Side-chain replacements in a minibinder against GAF domain-containing protein A

The target was GAF domain-containing protein A from Dictyostelium discoideum.

Target sequence: MAEDLEISKGSKEEQYENLLPQIEGLLTGENNQIANLANVTAALKEQFNFFWVGFYLVDTENELVLAPFQGPIACTRIRKGRGVCGTAWQQEKTLIVPDVEKFPGHIACSSLSKSEIVLPLYKQGNIIGVLDVDSDKLNSFDEIDEKYLTQILKLLDN

Starting binder sequence: MSLREEIRKELKRAHISTMMATKMLFRRLLARAEGGAEAERLERAKEKAKKGVDEAFDEALRAVQ

Structure prediction before any mutation:
Amino acid sequence: MAEDLEISKGSKEEQYENLLPQIEGLLTGENNQIANLANVTAALKEQFNFFWVGFYLVDTENELVLAPFQGPIACTRIRKGRGVCGTAWQQEKTLIVPDVEKFPGHIACSSLSKSEIVLPLYKQGNIIGVLDVDSDKLNSFDEIDEKYLTQILKLLDN
Amino acid sequence: MSLREEIRKELKRAHISTMMATKMLFRRLLARAEGGAEAERLERAKEKAKKGVDEAFDEALRAVQ
């Protein structure tokens, strides 16, 4: 439990604005990738109570593997170009999916997920994985999530 | 946003990030402490550092209001 994380209320933007510097401080002085990915997912889960939040990392040229996450059990492997995560990896673009049932080729790693945002994770200009966030409600993510999650991911690119 | 508002926003963000980094540093030091006496001294140093961070940033923020 991150008892020192200050949880804020208010608009989504206000919550991200308060969280971002805390994550920056949390990552300061730690270079281990697994530890940092784990703490970022924990911070996001604690602030927003996302249904699922986690990372997938490139394992081979054609496959992502499950990395640190918070939430229910998930798929351990995702093929490049498959599902929202595989497509975001292939296209190297953030995907905001208001309704996963309408996403062509959606892979239902959890039957309760209804909307999703996936962002590419970079290290020194190279895509090394994705951040995946799921909600059990429709249309939960928008450009504010993309803006701030992108900034959070840049903190991991040290 | 005005330049002064940008400065105040930056100070508030720096205060938060510095405070968290300070707490995490002392957690790492305490996890590696070699005895109760060292741990006790580190706890006192941690509280002093946190107070110093709050005081410094509060003073800076007042200066630019």
């Amino acid at each position: 439990m991150a008892e020192d994380l200050e949880i804020s209320k208010g608009s989504k933007e206000e919550q991200y604005e308060n969280l971002l510097p805390q994550i920056e401080g949390l990552l300061t002085g730690e270079n281990n990738q697994i530890a940092n990915l784990a703490n970022v997912t924990a911070a996001l889960k604690e602030q927003f109570n996302f249904f699922w939040v986690g990372f997938y990392l490139v394992d081979t040229e054609n496959e992502l593997v499950l990395a640190p996450f918070q939430g229910p059990i998930a798929c351990t492997r995702i093929r490049k170009g498959r599902g929202v995560c595989g497509t975001a990896w292939q296209q190297e673009k953030t995907l905001i999916v208001p309704d996963v049932e309408k996403f062509p080729g959606h892979i239902a790693c959890s039957s309760l997920s209804k909307s999703e945002i996936v962002l590419p994770l970079y290290k020194q200009g190279n895509i090394i994985g994705v951040l995946d966030v799921d909600s059990d409600k429709l249309n939960s993510f928008d450009e504010i999530d993309e803006k701030y999650l992108t900034q959070i991911l840049k903190l991991l690119d040290n | 946003m005005s330049l002064r508002e940008e400065i105040r926003k930056e100070l508030k963000r720096a205060h938060i990030s510095t405070m968290m980094a300070t707490k995490m540093l002392f957690r790492r030091l305490l996890a590696r402490a070699e005895g109760g006496a060292e741990a006790e001294r580190l706890e006192r140093a941690k509280e002093k550092a946190k107070k110093g961070v709050d005081e410094a940033f509060d003073e800076a923020l007042r200066a630019v209001q």

All structures and binding outcomes described here were predicted by computation, and none was measured in an experiment.

The first mutant changed binder arginine 13 to tyrosine and was favored by the calculation. Arg13, in the first helix, had formed a salt bridge with target Glu17. Tyr13 instead lay against target Leu20, Pro21 and Glu24 and hydrogen-bonded to Glu24, while binder Arg27 stopped resting on target Asp4. A ring tipped with a hydroxyl probably suited this partly nonpolar, partly acidic patch. This mutant became the working design.

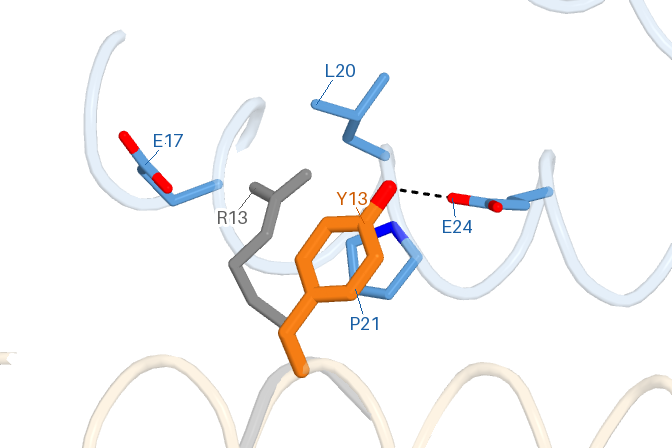
Arginine 13 to tyrosine beside target Glu17, Leu20, Pro21 and Glu24, with the old side chain gray, the new one orange and target residues blue. Each close-up shows one of several predicted models, with close polar atoms joined by dashes; the text goes by what most predictions agree on, which may be fewer bonds.

Replacing isoleucine 16 with lysine left the prediction about level, and the change was not kept. Binder Ile16 had touched target Pro21 and Gln22. The lysine retained Pro21 and hydrogen-bonded to target Asn18, and binder Arg27 settled back against target Asp4. These additions may have offset the lost Gln22 contact.

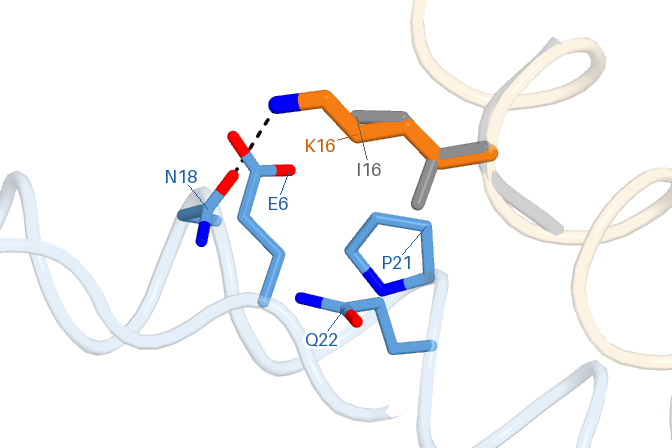
Isoleucine 16 to lysine, with target Asn18, Pro21 and Gln22.

Glutamate 6 to arginine, together with isoleucine 16 to leucine, gave a predicted gain, and both entered the working design. Binder position 6 had no lasting target contact with either side chain. Leu16 kept the contacts with target Pro21 and Gln22 and added Asn18, while binder Lys23 gained a hydrogen bond to the backbone of target Asp4. Leucine branches farther from the backbone and may have fitted the target helix better, but its contribution was not isolated.

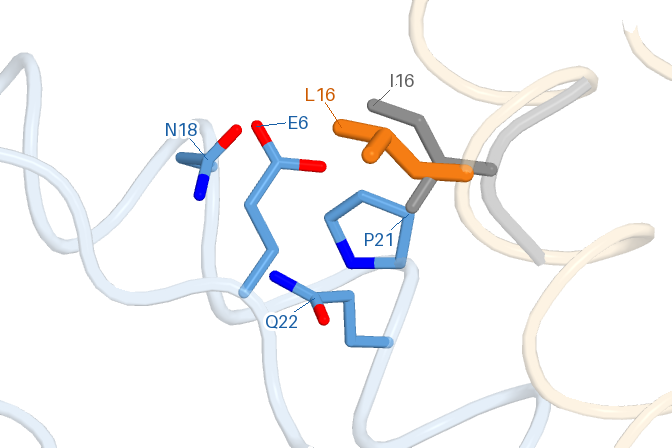
Isoleucine 16 to leucine, near target Asn18, Pro21 and Gln22.

Leucine 29 to lysine and alanine 37 to glutamate were slightly favored as a pair and were carried forward. Neither position, in the binder's first and second helix respectively, engaged the target consistently before or after, so the contacts did not explain the small gain.

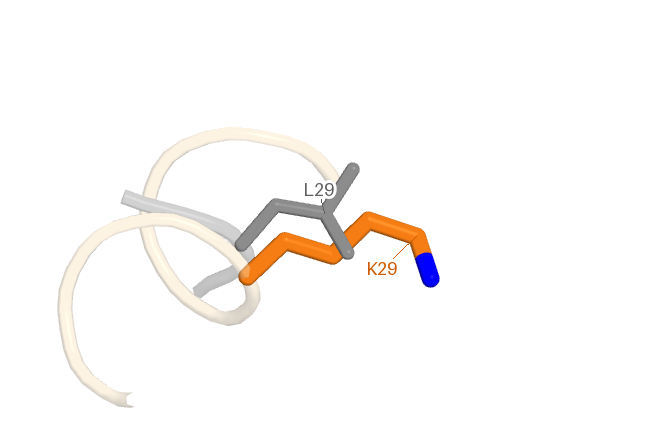
Leucine 29 to lysine, with no target residue near enough to draw.

Changing tyrosine 13 to leucine and methionine 20 to glutamine produced a large predicted loss, and the mutant was discarded. It could not be placed reliably on the target, so its contacts were unknown. In the working design, Met20 had nestled among target Leu5, Gln22, Gly25 and Leu26. A polar amide would probably suit that leucine-lined site poorly, and leucine at binder position 13 could not hydrogen-bond to target Glu24 as tyrosine had. Either replacement, or both, may have been responsible.

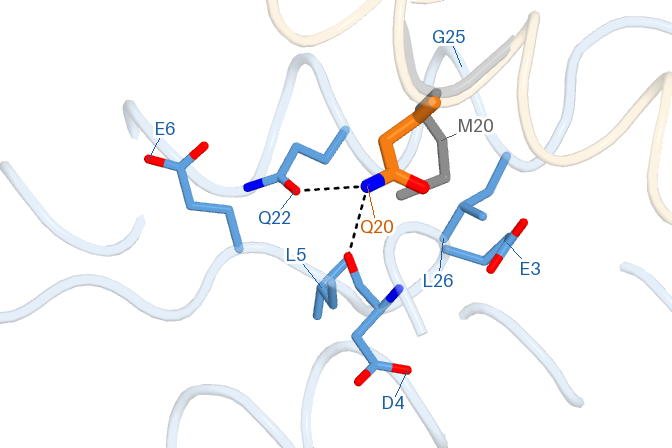
Methionine 20 to glutamine, among target Leu5, Gln22, Gly25 and Leu26.

The mutant carrying leucine 25 to serine and alanine 39 to valine was favored and became the working design. Neither the old nor the new side chains held a persistent contact with the target. An indirect effect on the binder's two helices was possible, but the contacts offered no explanation.

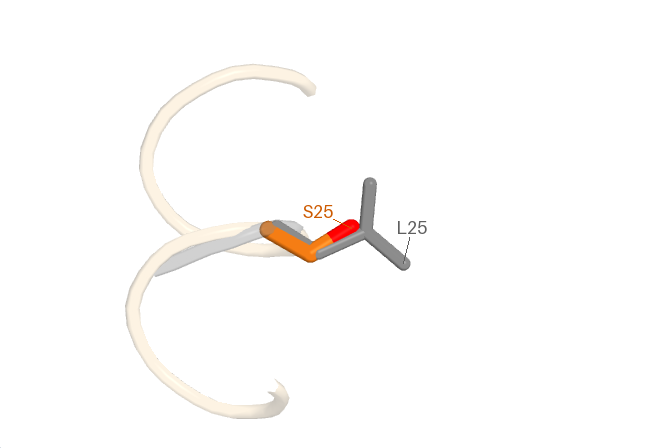
Leucine 25 to serine, with no target residue within drawing range.

Leucine 16 to isoleucine, combined with arginine 28 to glutamine, was disfavored and set aside. Ile16 still met target Pro21 and Gln22 but no longer reached Asn18, and Gln28 lost the contact that Arg28 had made with target Gly29. A salt bridge between binder Lys9 and target Glu17 also disappeared, although binder Met20 picked up target Asp4. The loss may have reflected sparser contact toward both ends of the binding helix.

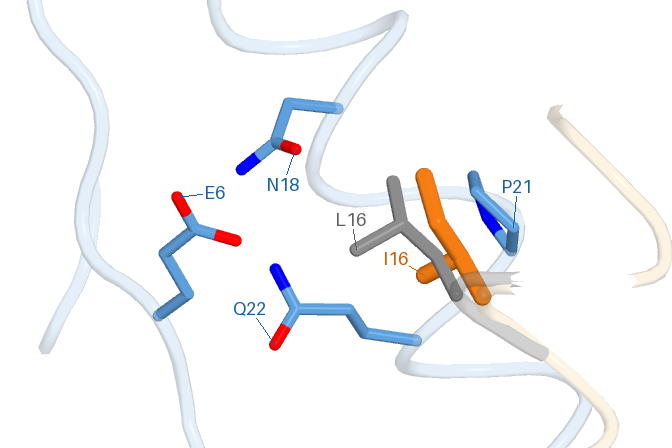
Leucine 16 to isoleucine, facing target Asn18, Pro21 and Gln22.

Alanine 14 to glycine made no appreciable difference to the calculation, and alanine was retained. Neither residue had a stable target contact. Glycine tends to loosen helices, but no such cost was evident here.

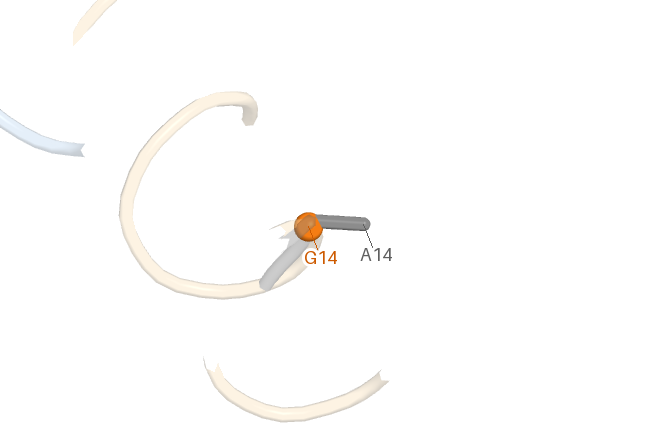
Alanine 14 to glycine, with no target residue close enough to show.

Converting both lysine 23 and arginine 27 to asparagine led to a predicted loss, so neither replacement was adopted. Binder Lys23 had rested against target Glu3, and Arg27 had hydrogen-bonded to that residue's backbone. Asn23 instead touched and hydrogen-bonded to target Asp4, whereas Asn27 found no regular partner. Binder Lys50 gained a salt bridge to Asp4, but Lys9 lost its bridge to target Glu17. Long, positive side chains probably served the target's acidic N-terminal loop better than short, neutral ones.

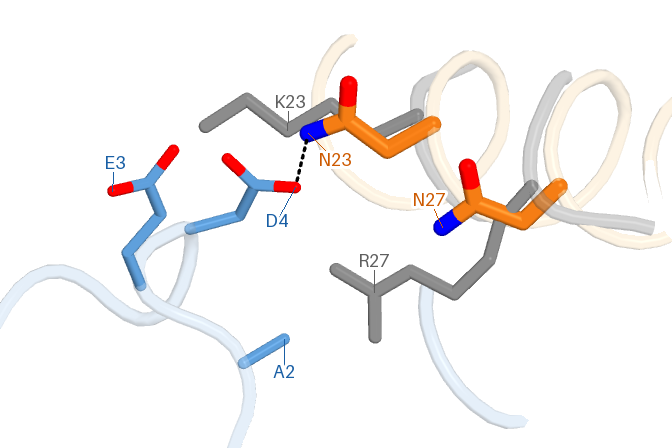
Lysine 23 and arginine 27 each to asparagine, with target Ala2, Glu3 and Asp4.

Tyrosine 13 to arginine with serine 17 to arginine was roughly neutral, and the working design stood. Arg13 gave up the tyrosine's contacts with target Leu20 and Glu24, kept Pro21 and formed a salt bridge with Glu17. Binder Ser17 had touched only target Pro21, whereas Arg17 also reached Glu24 and paired with its charge. The new salt bridges may have compensated for the missing ring.

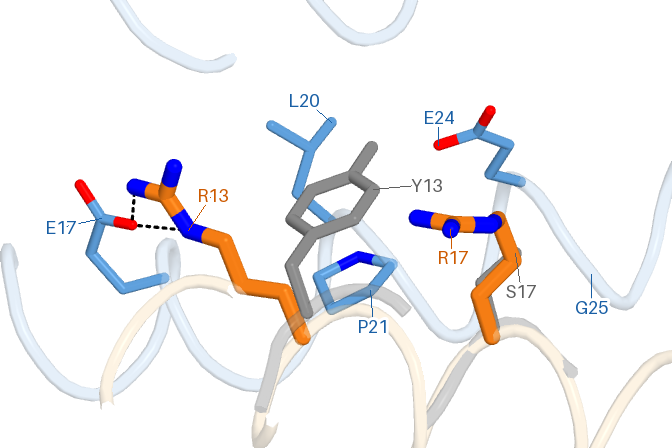
Tyrosine 13 and serine 17 each to arginine, with target Glu17, Leu20, Pro21 and Glu24.

When tyrosine 13 to arginine was paired with leucine 16 to isoleucine, the calculation disfavored the mutant, and it was dropped. Arg13 bridged to target Glu17 but lacked the tyrosine's contacts with Leu20, Pro21 and Glu24, and Ile16 lost target Asn18. New contacts from binder Ser17 to target Glu24 and from binder Met20 to target Asp4 apparently did not make up for this thinner coverage of the target helix.

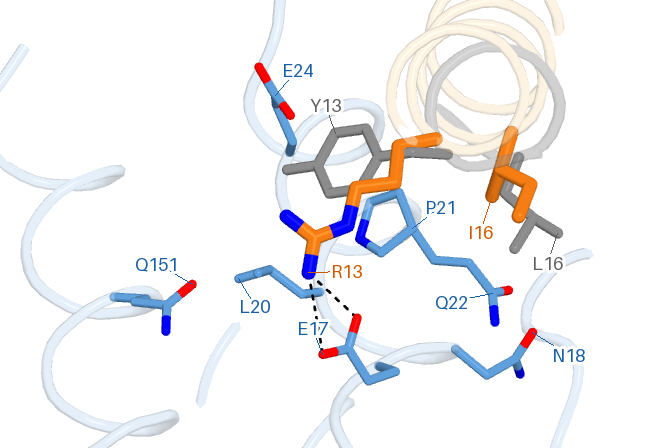
Tyrosine 13 to arginine and leucine 16 to isoleucine, with target Glu17, Asn18, Leu20, Pro21 and Glu24.

Methionine 20 to leucine plus methionine 24 to isoleucine was strongly disfavored, and both methionines stayed. Binder Leu20 kept target Gln22 and Leu26 and added Asp4, but lost Leu5 and Gly25. Ile24 touched target Leu26, as Met24 had. Elsewhere, binder Lys9, Ala21 and Arg28 parted from target Glu17, Thr28 and Gly29, respectively, while Ser17 gained a hydrogen bond to the backbone of target Pro21. Nonpolar character alone seemed insufficient, perhaps because branched side chains could not follow this surface as flexible methionine did.

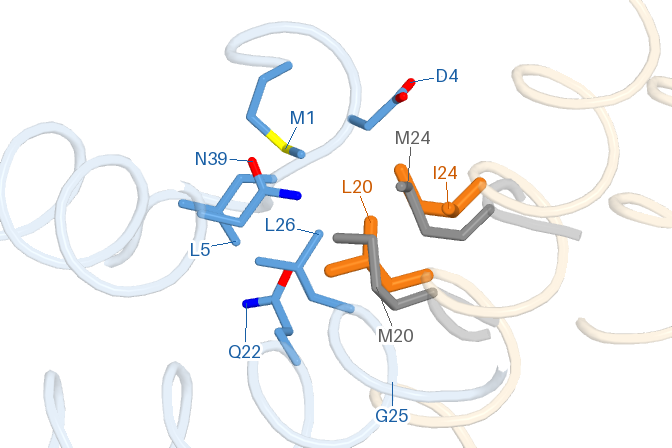
Methionine 20 to leucine and methionine 24 to isoleucine, with target Asp4, Leu5, Gln22, Gly25 and Leu26.

Methionine 20 to asparagine and arginine 28 to threonine together brought a large predicted loss and were rejected. No dependable bound arrangement emerged. The short, polar asparagine was probably a poor substitute between target Leu5 and Leu26, and threonine may not have reached target Gly29. This agreed with the earlier losses involving binder Met20, although each had included a second replacement.

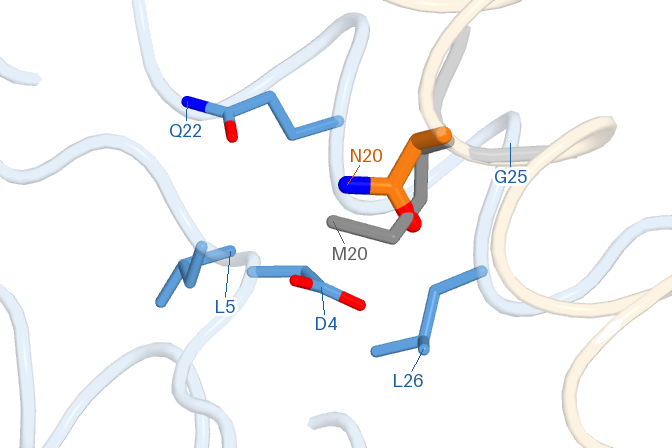
Methionine 20 to asparagine, near target Leu5, Gln22, Gly25 and Leu26.

With serine 17 changed to phenylalanine and methionine 24 to tryptophan, predicted binding was essentially unchanged, and the pair was not retained. Phe17 extended from target Pro21 to Glu24 and Gly25, and Trp24 preserved the contact with target Leu26. Binder Arg27 gained a salt bridge to target Glu3, but Tyr13 no longer lay against target Glu24, nor Ala21 against target Thr28. The larger rings thus appeared to fit, at some expense to their neighbors.

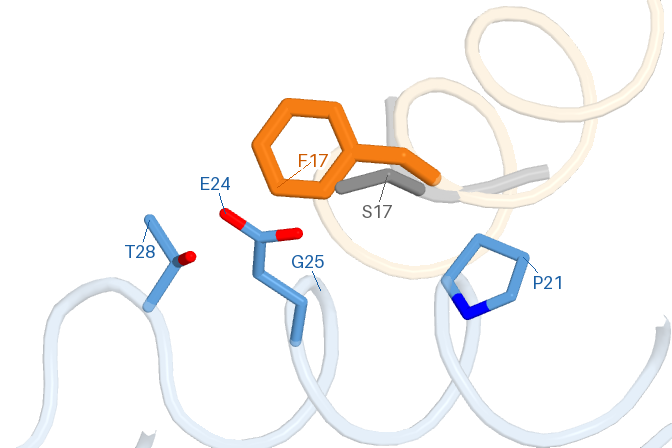
Serine 17 to phenylalanine, with target Pro21, Glu24, Gly25 and Thr28.

Histidine 15 to glutamine, alongside leucine 16 to isoleucine, gave neither a clear predicted gain nor a loss and was not taken forward. Binder position 15 had no steady partner in either form. Ile16 again lacked target Asn18, while binder Lys23 gained a salt bridge to target Asp4 and Met24 reached target Ala2. The Asn18 contact therefore seemed dispensable in this setting, and the earlier losses with isoleucine could not be assigned to it alone.

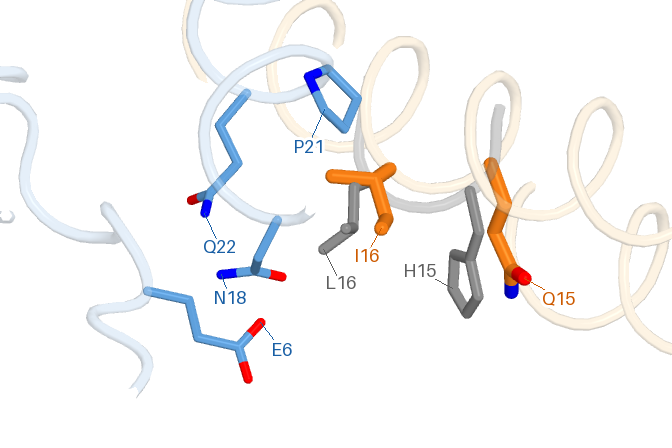
Leucine 16 to isoleucine and histidine 15 to glutamine, with target Asn18, Pro21 and Gln22.

The best design overall carried Arg6, Tyr13, Leu16, Ser25, Lys29, Glu37 and Val39. The calculation strongly favored it over the starting binder, and its interface was modelled with moderate confidence.

Final binder sequence: MSLRERIRKELKYAHLSTMMATKMSFRRKLARAEGGEEVERLERAKEKAKKGVDEAFDEALRAVQ

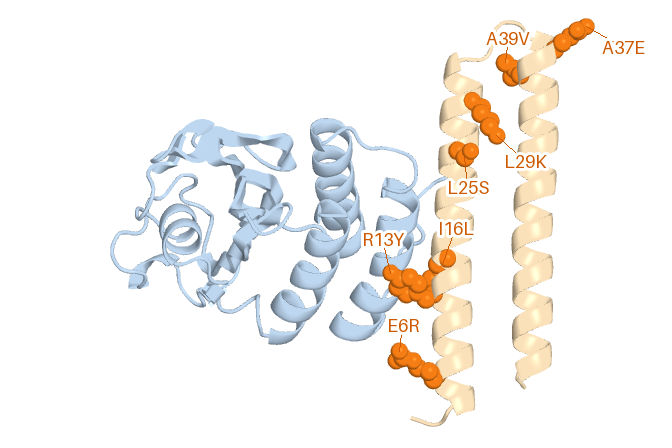
The final complex, with the target pale blue, the binder pale orange and side chains that differ from the start as orange spheres.

Taken together, the predictions favored a binder whose first helix covered the target from Glu17 to Gly29, centered on a flexible, nonpolar Met20 against target Leu5, Gln22, Gly25 and Leu26. Binder position 13 favored tyrosine, which offered both a ring and a hydrogen bond to target Glu24, although arginines at both 13 and 17 did about as well. Leucine was a reasonable choice at 16, on weaker evidence. Small Ala21 sat against target Gly25 and Thr28, while positions 17 and 24 jointly tolerated aromatic rings without benefit.

Around this center, the predictions favored long, basic binder side chains: Lys9 by target Glu17, Arg28 by target Gly29, and Lys23 and Arg27 by target Glu3. Second-helix Lys46 and Lys50 also formed salt bridges with Glu3, while binder Glu47 placed a like charge nearby, whose effect was not tested. The changes to avoid, as judged from paired replacements, were shortening Lys23 and Arg27 to neutral residues and, above all, exchanging Met20 for a polar or branched side chain.